Nanobody design against an Ecp2 effector domain protein

The target was an Ecp2 effector protein domain-containing protein from sordariomyceta.

Target sequence: MQFWALLTAVMATVVSAFPLEAAEDTGVTFYEHVNFAGYHYTIPSINRCWPMPQTISQKVSSVRFSRSGVSCAVFRNRSCLPPVLYAGIRETIRDLHLIGIGDEVGSVFCSGINRDDALNEEWLDGWL

Starting nanobody, numbered sequentially along the chain: EVQLVESGGGLVQAGGSLRLSCVASGISLKGMLLAWYRQPPGNERDWVATIENEETHYADSVKGRFTVSRDNAKNTLYLQMNSLEPEDTATYYCWDLIVNIWGQGTLVTVSS

Every structure and binding outcome here was a computational prediction, and none came from an assay.

The first step mutated the binder's CDR1, with I to P at position 27 and L to I at position 33. Predicted affinity fell far below that of the starting sequence. I27 had rested against the target's D117, and L33 against its F75 and F109, but the variant could not be placed reliably. Proline restricts the backbone and isoleucine branches closer to it than leucine does, so either could have disturbed the loop.

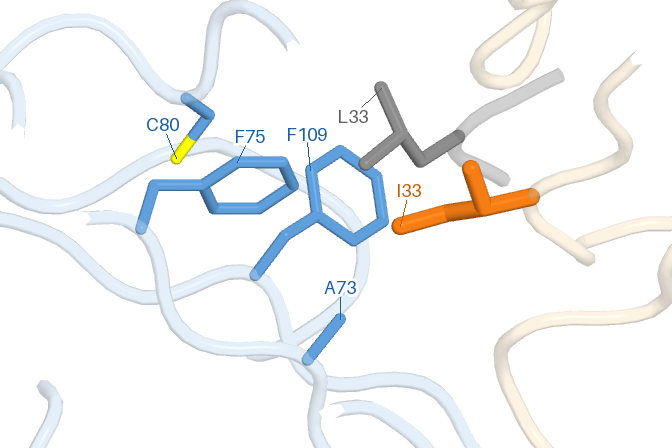
L to I at position 33 near target F75 and F109, with the old side chain in gray, the new one in orange and target residues in blue. These views use one predicted model apiece and draw its polar contacts as dashes; the discussion ignores those that don't recur across predictions.

Next came I to K at position 98 and N to M at position 100, both in CDR3. With these mutations, binding would probably have been severely compromised. I98 had lain against the target's S71, F109 and S111, with a backbone hydrogen bond to S71, while N100 met target A87. No dependable complex emerged. A charge beside the F109 ring may have been costly, though the two mutations were not separated.

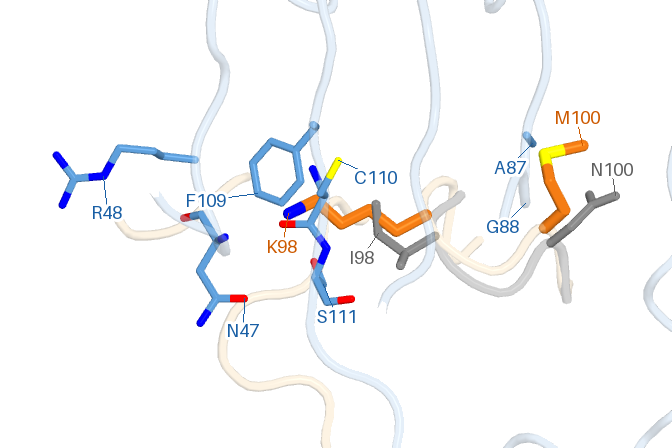
I to K at position 98 and N to M at position 100, laid onto the earlier design's pose, near target A87, F109 and S111.

The binder was then altered by I to V at position 98, and its modelled grip tightened. Valine kept the same target neighbors and the backbone bond to S71, so the contacts did not explain the gain. A slightly smaller branched hydrophobe evidently suited the site too. This variant became the parent sequence.

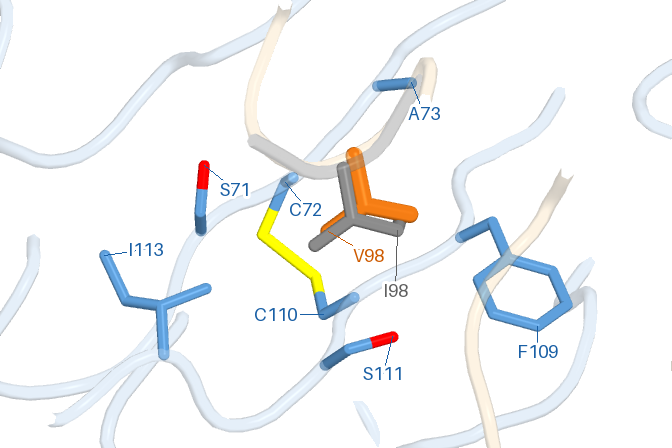
I to V at position 98 beside target S71, F109 and S111.

With G to N at position 31, in CDR1, the binder's predicted hold was much weaker. The glycine's backbone hydrogen bond to target S111 disappeared, and the asparagine leaned against target N47 instead. Binder N53 also lost its bond to the N47 backbone. A new contact between binder V98 and target C72 apparently did not compensate.

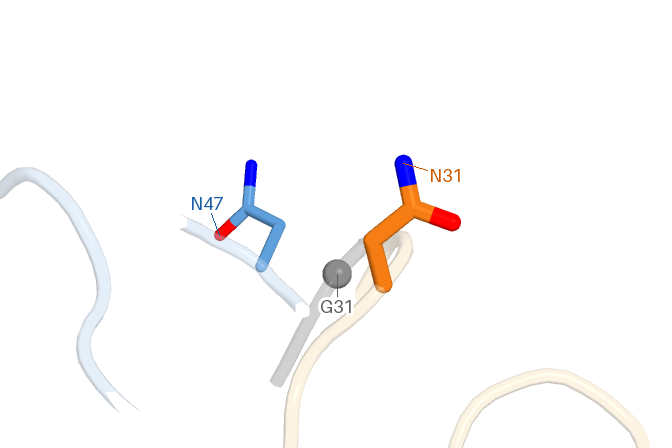
G to N at position 31 near target N47, with the old binder laid onto the new pose.

A CDR3 variant with V to G at position 98 and V to S at position 99 was predicted to be far less able to bind. The valines had formed backbone hydrogen bonds to target S71 and R90, and their side chains had covered target residues including F109 and I113. The variant had no trustworthy placement. Glycine and serine can make the same backbone bonds, but they offer little nonpolar surface and may have left the loop too flexible.

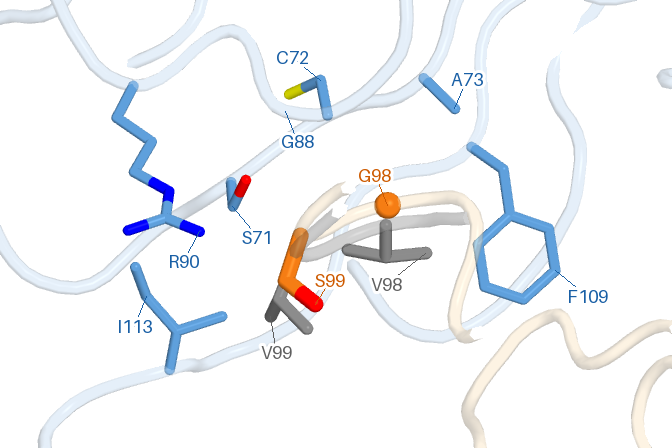
V to G at position 98 and V to S at position 99, laid onto the earlier design's pose, near target S71, R90, F109 and I113.

For N to E at position 53, in CDR2, computed binding moved neither clearly up nor down. Asparagine had hydrogen bonded to the backbone of target N47, which glutamate only grazed, and binder E52 lost its bond to the backbone of target C49. The contacts did not show why these losses cost so little. The parent sequence was kept.

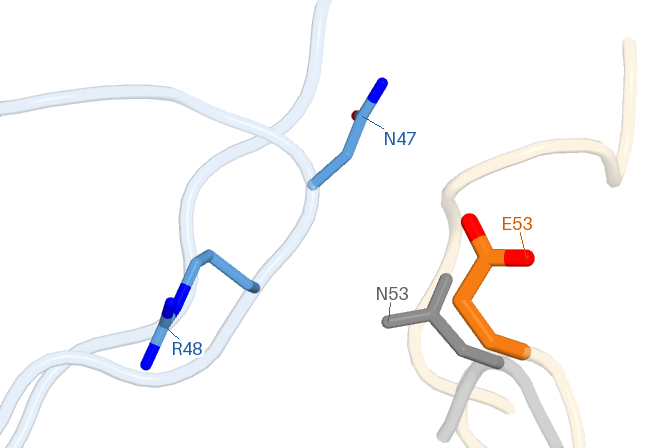
N to E at position 53 near target N47 and R48.

The next step paired G to N at position 31 with E to M at position 52, and predicted affinity improved over the parent sequence. In CDR2, methionine gave up glutamate's hydrogen bond to the target's C49 backbone, but lay against C80 as well as F109. N31 touched target N47 and this time preserved the backbone bond to S111, while binder L97 gained contact with target V84.

Since N31 alone had fared badly on the same parent sequence, the difference pointed to M52. A flexible, nonpolar side chain plausibly suited the cysteine and phenylalanine better than a charged one. Both mutations were carried forward.

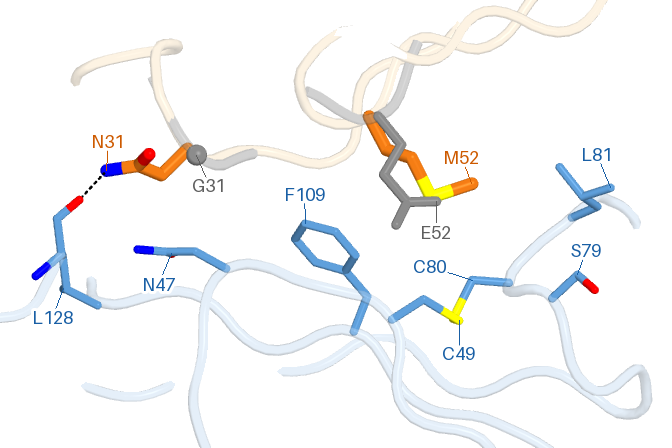
E to M at position 52 and G to N at position 31, near target N47, C80 and F109.

With N to D at position 53, binding would probably have been impaired. The bond to the target's N47 backbone vanished, and aspartate found no lasting partner. It lacks asparagine's side-chain hydrogen bond donor, but so did the tolerated glutamate. Its shorter reach or the changed parent sequence may have made the difference.

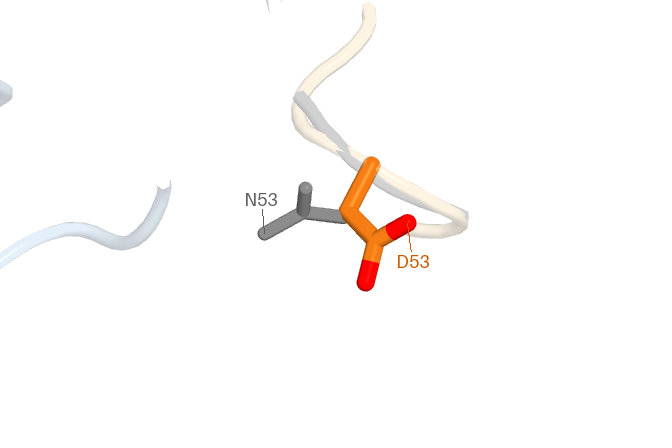
N to D at position 53, with the old binder laid onto the new pose and no target residue close enough to draw.

CDR3 was then altered by W to Q at position 95, V to Y at position 98 and N to H at position 100. The expected grip loosened drastically. W95 had covered target V84 and A87, V98 had sat by S71, F109 and S111, and N100 had met A87. The variant's position on the target was left uncertain. Losing the broad tryptophan ring or crowding position 98 could each have contributed.

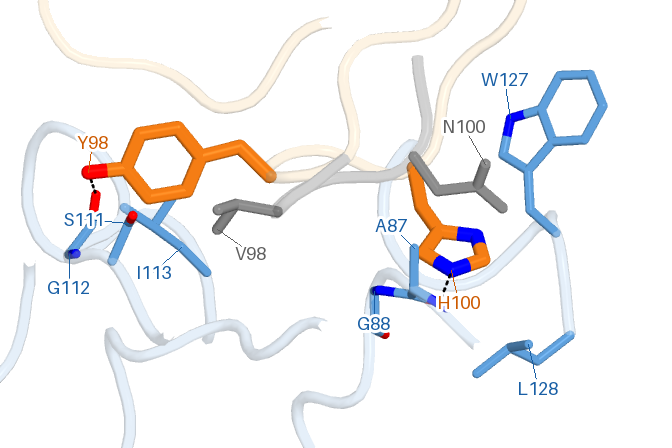
V to Y at position 98 and N to H at position 100, near target A87, G88, S111 and I113.

With T to Y at position 50 and M to L at position 52, both in CDR2, the modelled hold was far weaker. Threonine had only brushed target P82, whereas tyrosine spread over C80, L81 and P82 and hydrogen bonded to the C80 backbone. However, L52 kept F109 without reaching C80, and binder N31 lost its backbone bond to target S111. The tyrosine may have gained its contacts at the expense of the surrounding fit.

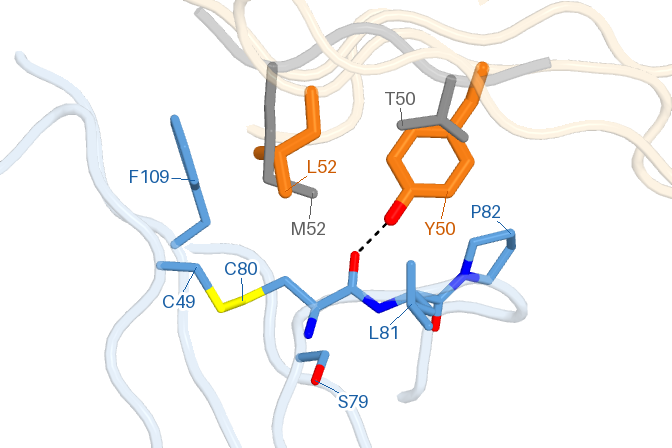
M to L at position 52 and T to Y at position 50, near target C80, L81, P82 and F109.

A variant with G to Q at position 26, N to L at position 31 and N to Q at position 100 was predicted to bind far less well. Position 26 lost its faint contact with target D117, and Q100 stayed against A87. L31 touched target N47 and I113 but lacked the backbone bond to S111. The binder moved, drawing M52 and N53 toward target C49 and R48, while its M32, N53 and W95 lost their interactions with S111, N47 and V84, respectively. No single mutation could be blamed.

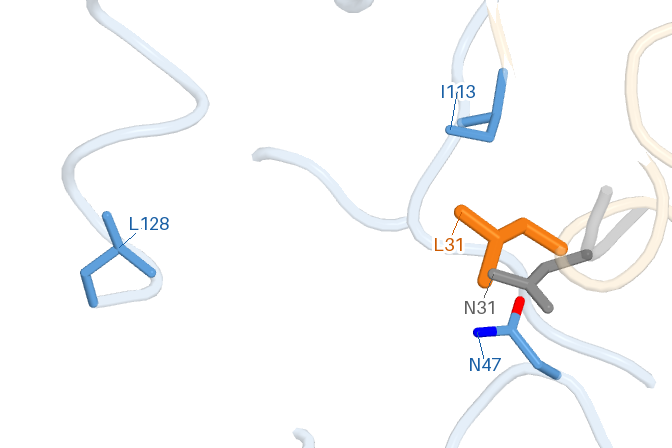
N to L at position 31 near target N47 and I113.

For N to G at position 31, V to I at position 98 and V to R at position 99, computed binding went up. The first two restored starting residues: G31 dropped the contact with target N47 but kept the backbone bond to S111, and I98 kept valine's partners. R99 retained the backbone bond to target R90 and added contact with I113, perhaps through the long nonpolar stem of its side chain. The binder also resettled, bringing T50 against target L81. The credit could not be divided, and all three mutations entered the parent sequence.

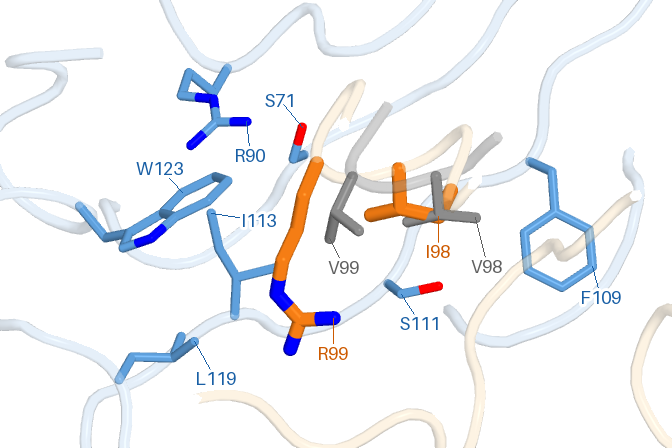
V to I at position 98 and V to R at position 99, near target S71, R90, F109 and I113.

After M to R at position 32, in CDR1, predicted affinity was lower than that of the parent sequence. Methionine had rested on target S111. Arginine instead hydrogen bonded to the backbones of G112 and G126, and binder S28 engaged the target's C-terminal tail. Meanwhile, binder G31 lost its bond to S111 and T50 left L81. The new tail contacts seemed a poor exchange.

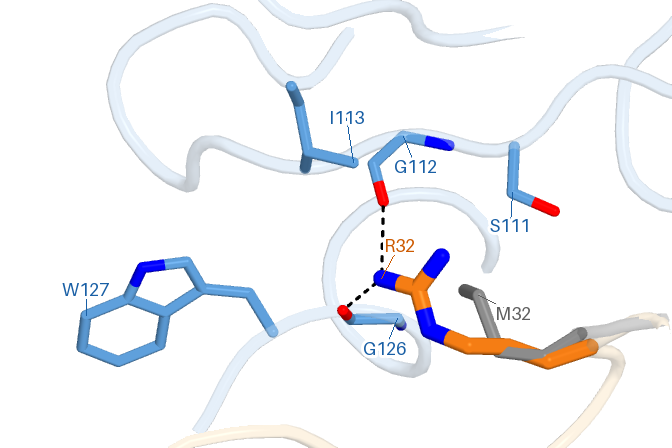
M to R at position 32 near target S111, G112 and G126.

With G to N at position 26, S to Y at position 28 and N to T at position 100, binding would likely have suffered. Neither CDR1 position had a persistent target contact before or after, and T100 still met target A87. The losses appeared elsewhere: binder T50 left L81, W95 left A87, and L97 lost its backbone hydrogen bond with G88. This suggested an indirect effect on how the loops sat.

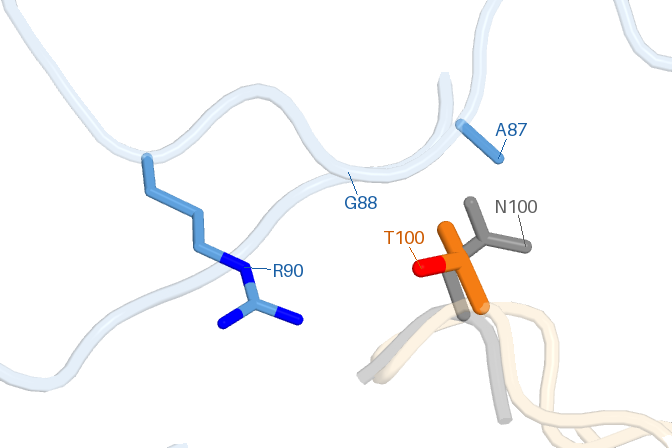
N to T at position 100 near target A87, G88 and R90.

The binder was next altered by I to K at position 27, and its modelled grip stayed about the same. Isoleucine had only skimmed target D117, and lysine formed no stable salt bridge there. As the binder repositioned, G31 lost its bond to target S111 and T50 left L81, while M32 gained N47 and F109 and L97 gained A73. These changes may have balanced out, and the mutation was not retained.

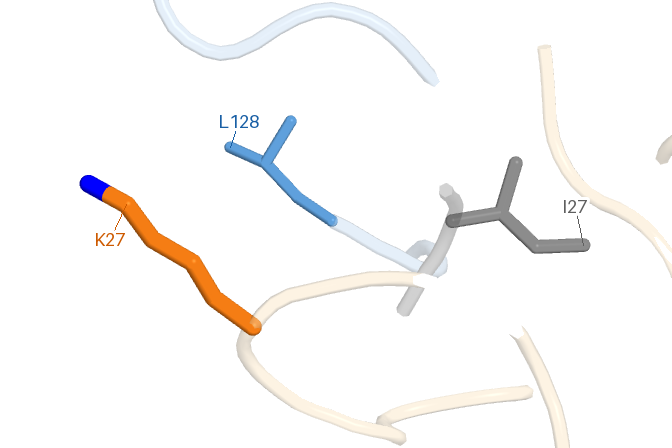
I to K at position 27 near target L128, with the old binder laid onto the new pose.

With G to R at position 31, T to S at position 50 and L to F at position 97, the predicted hold was weaker. R31 kept the backbone bond to target S111 and touched N47, and S50 met P82 instead of L81. In CDR3, F97 kept target F75 and the G88 bond but traded V84 for P82. The binder shifted, moving M52 from target C80 to C49. The larger ring may have pushed it aside, though that mutation was not tested alone.

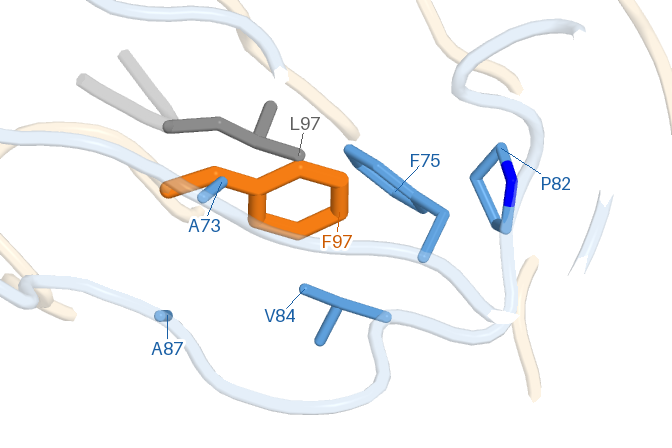
L to F at position 97 near target F75, P82 and V84.

A variant with L to I at position 97 was expected to bind about as well as the parent sequence. Isoleucine stayed against target V84 but lost F75 and the backbone bond with G88, and binder T50 slid off L81. The contacts did not explain this tolerance, although the two side chains share size and hydrophobicity. Leucine was kept.

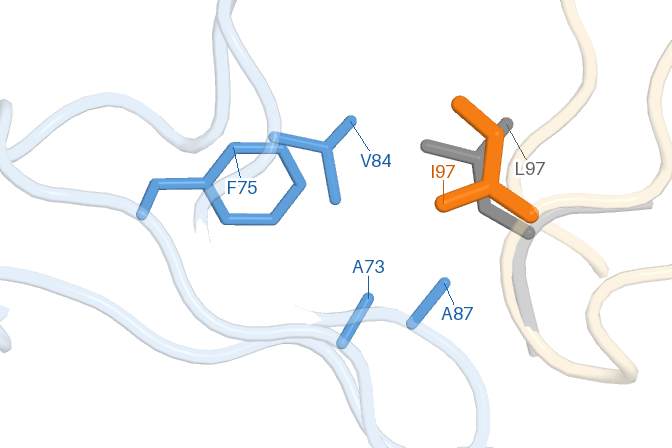
L to I at position 97 near target F75 and V84.

For L to P at position 33, computed binding dropped sharply. Leucine had bridged target F75 and F109, while proline reached only F109. The binder was displaced, with G31 losing its bond to S111, T50 leaving L81 and M52 leaving F109. Together with the first step, this suggested that leucine's reach and shape mattered here.

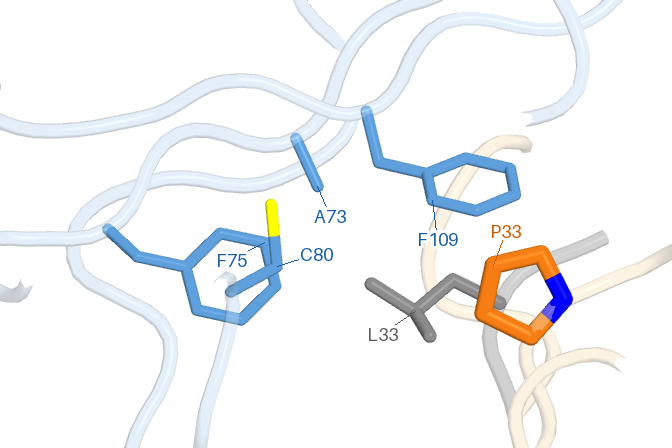
L to P at position 33 near target F75 and F109.

After T to A at position 50 and R to H at position 99, predicted affinity diminished. Alanine no longer reached target L81. Histidine kept both the backbone bond to target R90 and the contact with I113, and binder I98 gained a backbone bond to R90. The lost L81 contact was the visible cost, but other variants had shed it harmlessly, so the histidine may have contributed.

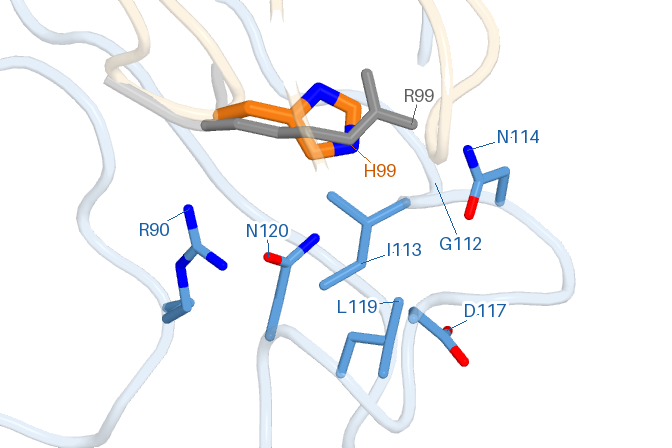
R to H at position 99 near target R90, I113 and D117.

The best design was therefore the parent sequence from step 12. It differed from the start only by E to M at position 52 and V to R at position 99, yet it was predicted to bind far better, with a confidently modelled interface.

Final nanobody: EVQLVESGGGLVQAGGSLRLSCVASGISLKGMLLAWYRQPPGNERDWVATIMNEETHYADSVKGRFTVSRDNAKNTLYLQMNSLEPEDTATYYCWDLIRNIWGQGTLVTVSS

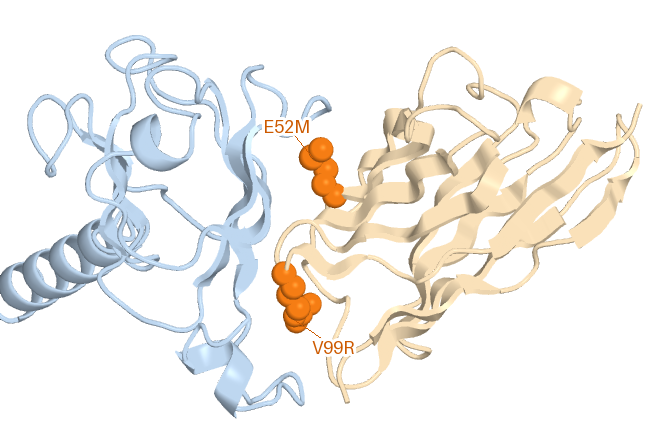
The final complex, with the target in pale blue, the binder in pale orange and side chains that differ from the start as orange spheres.

Overall, the predictions favored nonpolar side chains of moderate size around the target's F75, C80, V84 and F109. That meant leucine at binder position 33, methionine at 52, leucine or isoleucine at 97, and isoleucine or valine at 98. The binder's W95 and N100 covered target V84 and A87 between them, while framework W47 and CDR2 residues T50 and H57 met L81 and P82.

The favored design also made backbone hydrogen bonds from binder positions 31, 97, 98 and 99 to target S111, G88, S71 and R90. It had glycine at 31, methionine at 32, an asparagine at 53 bonded to the target's N47 backbone, and an arginine at 99 lying against I113. The predictions argued against proline at 33, arginine at 32 and aspartate at 53. More tentatively, since these came with other mutations, they disfavored lysine, glycine or tyrosine at 98 and a bulky ring at 50. New contacts tended not to pay when they displaced the existing fit.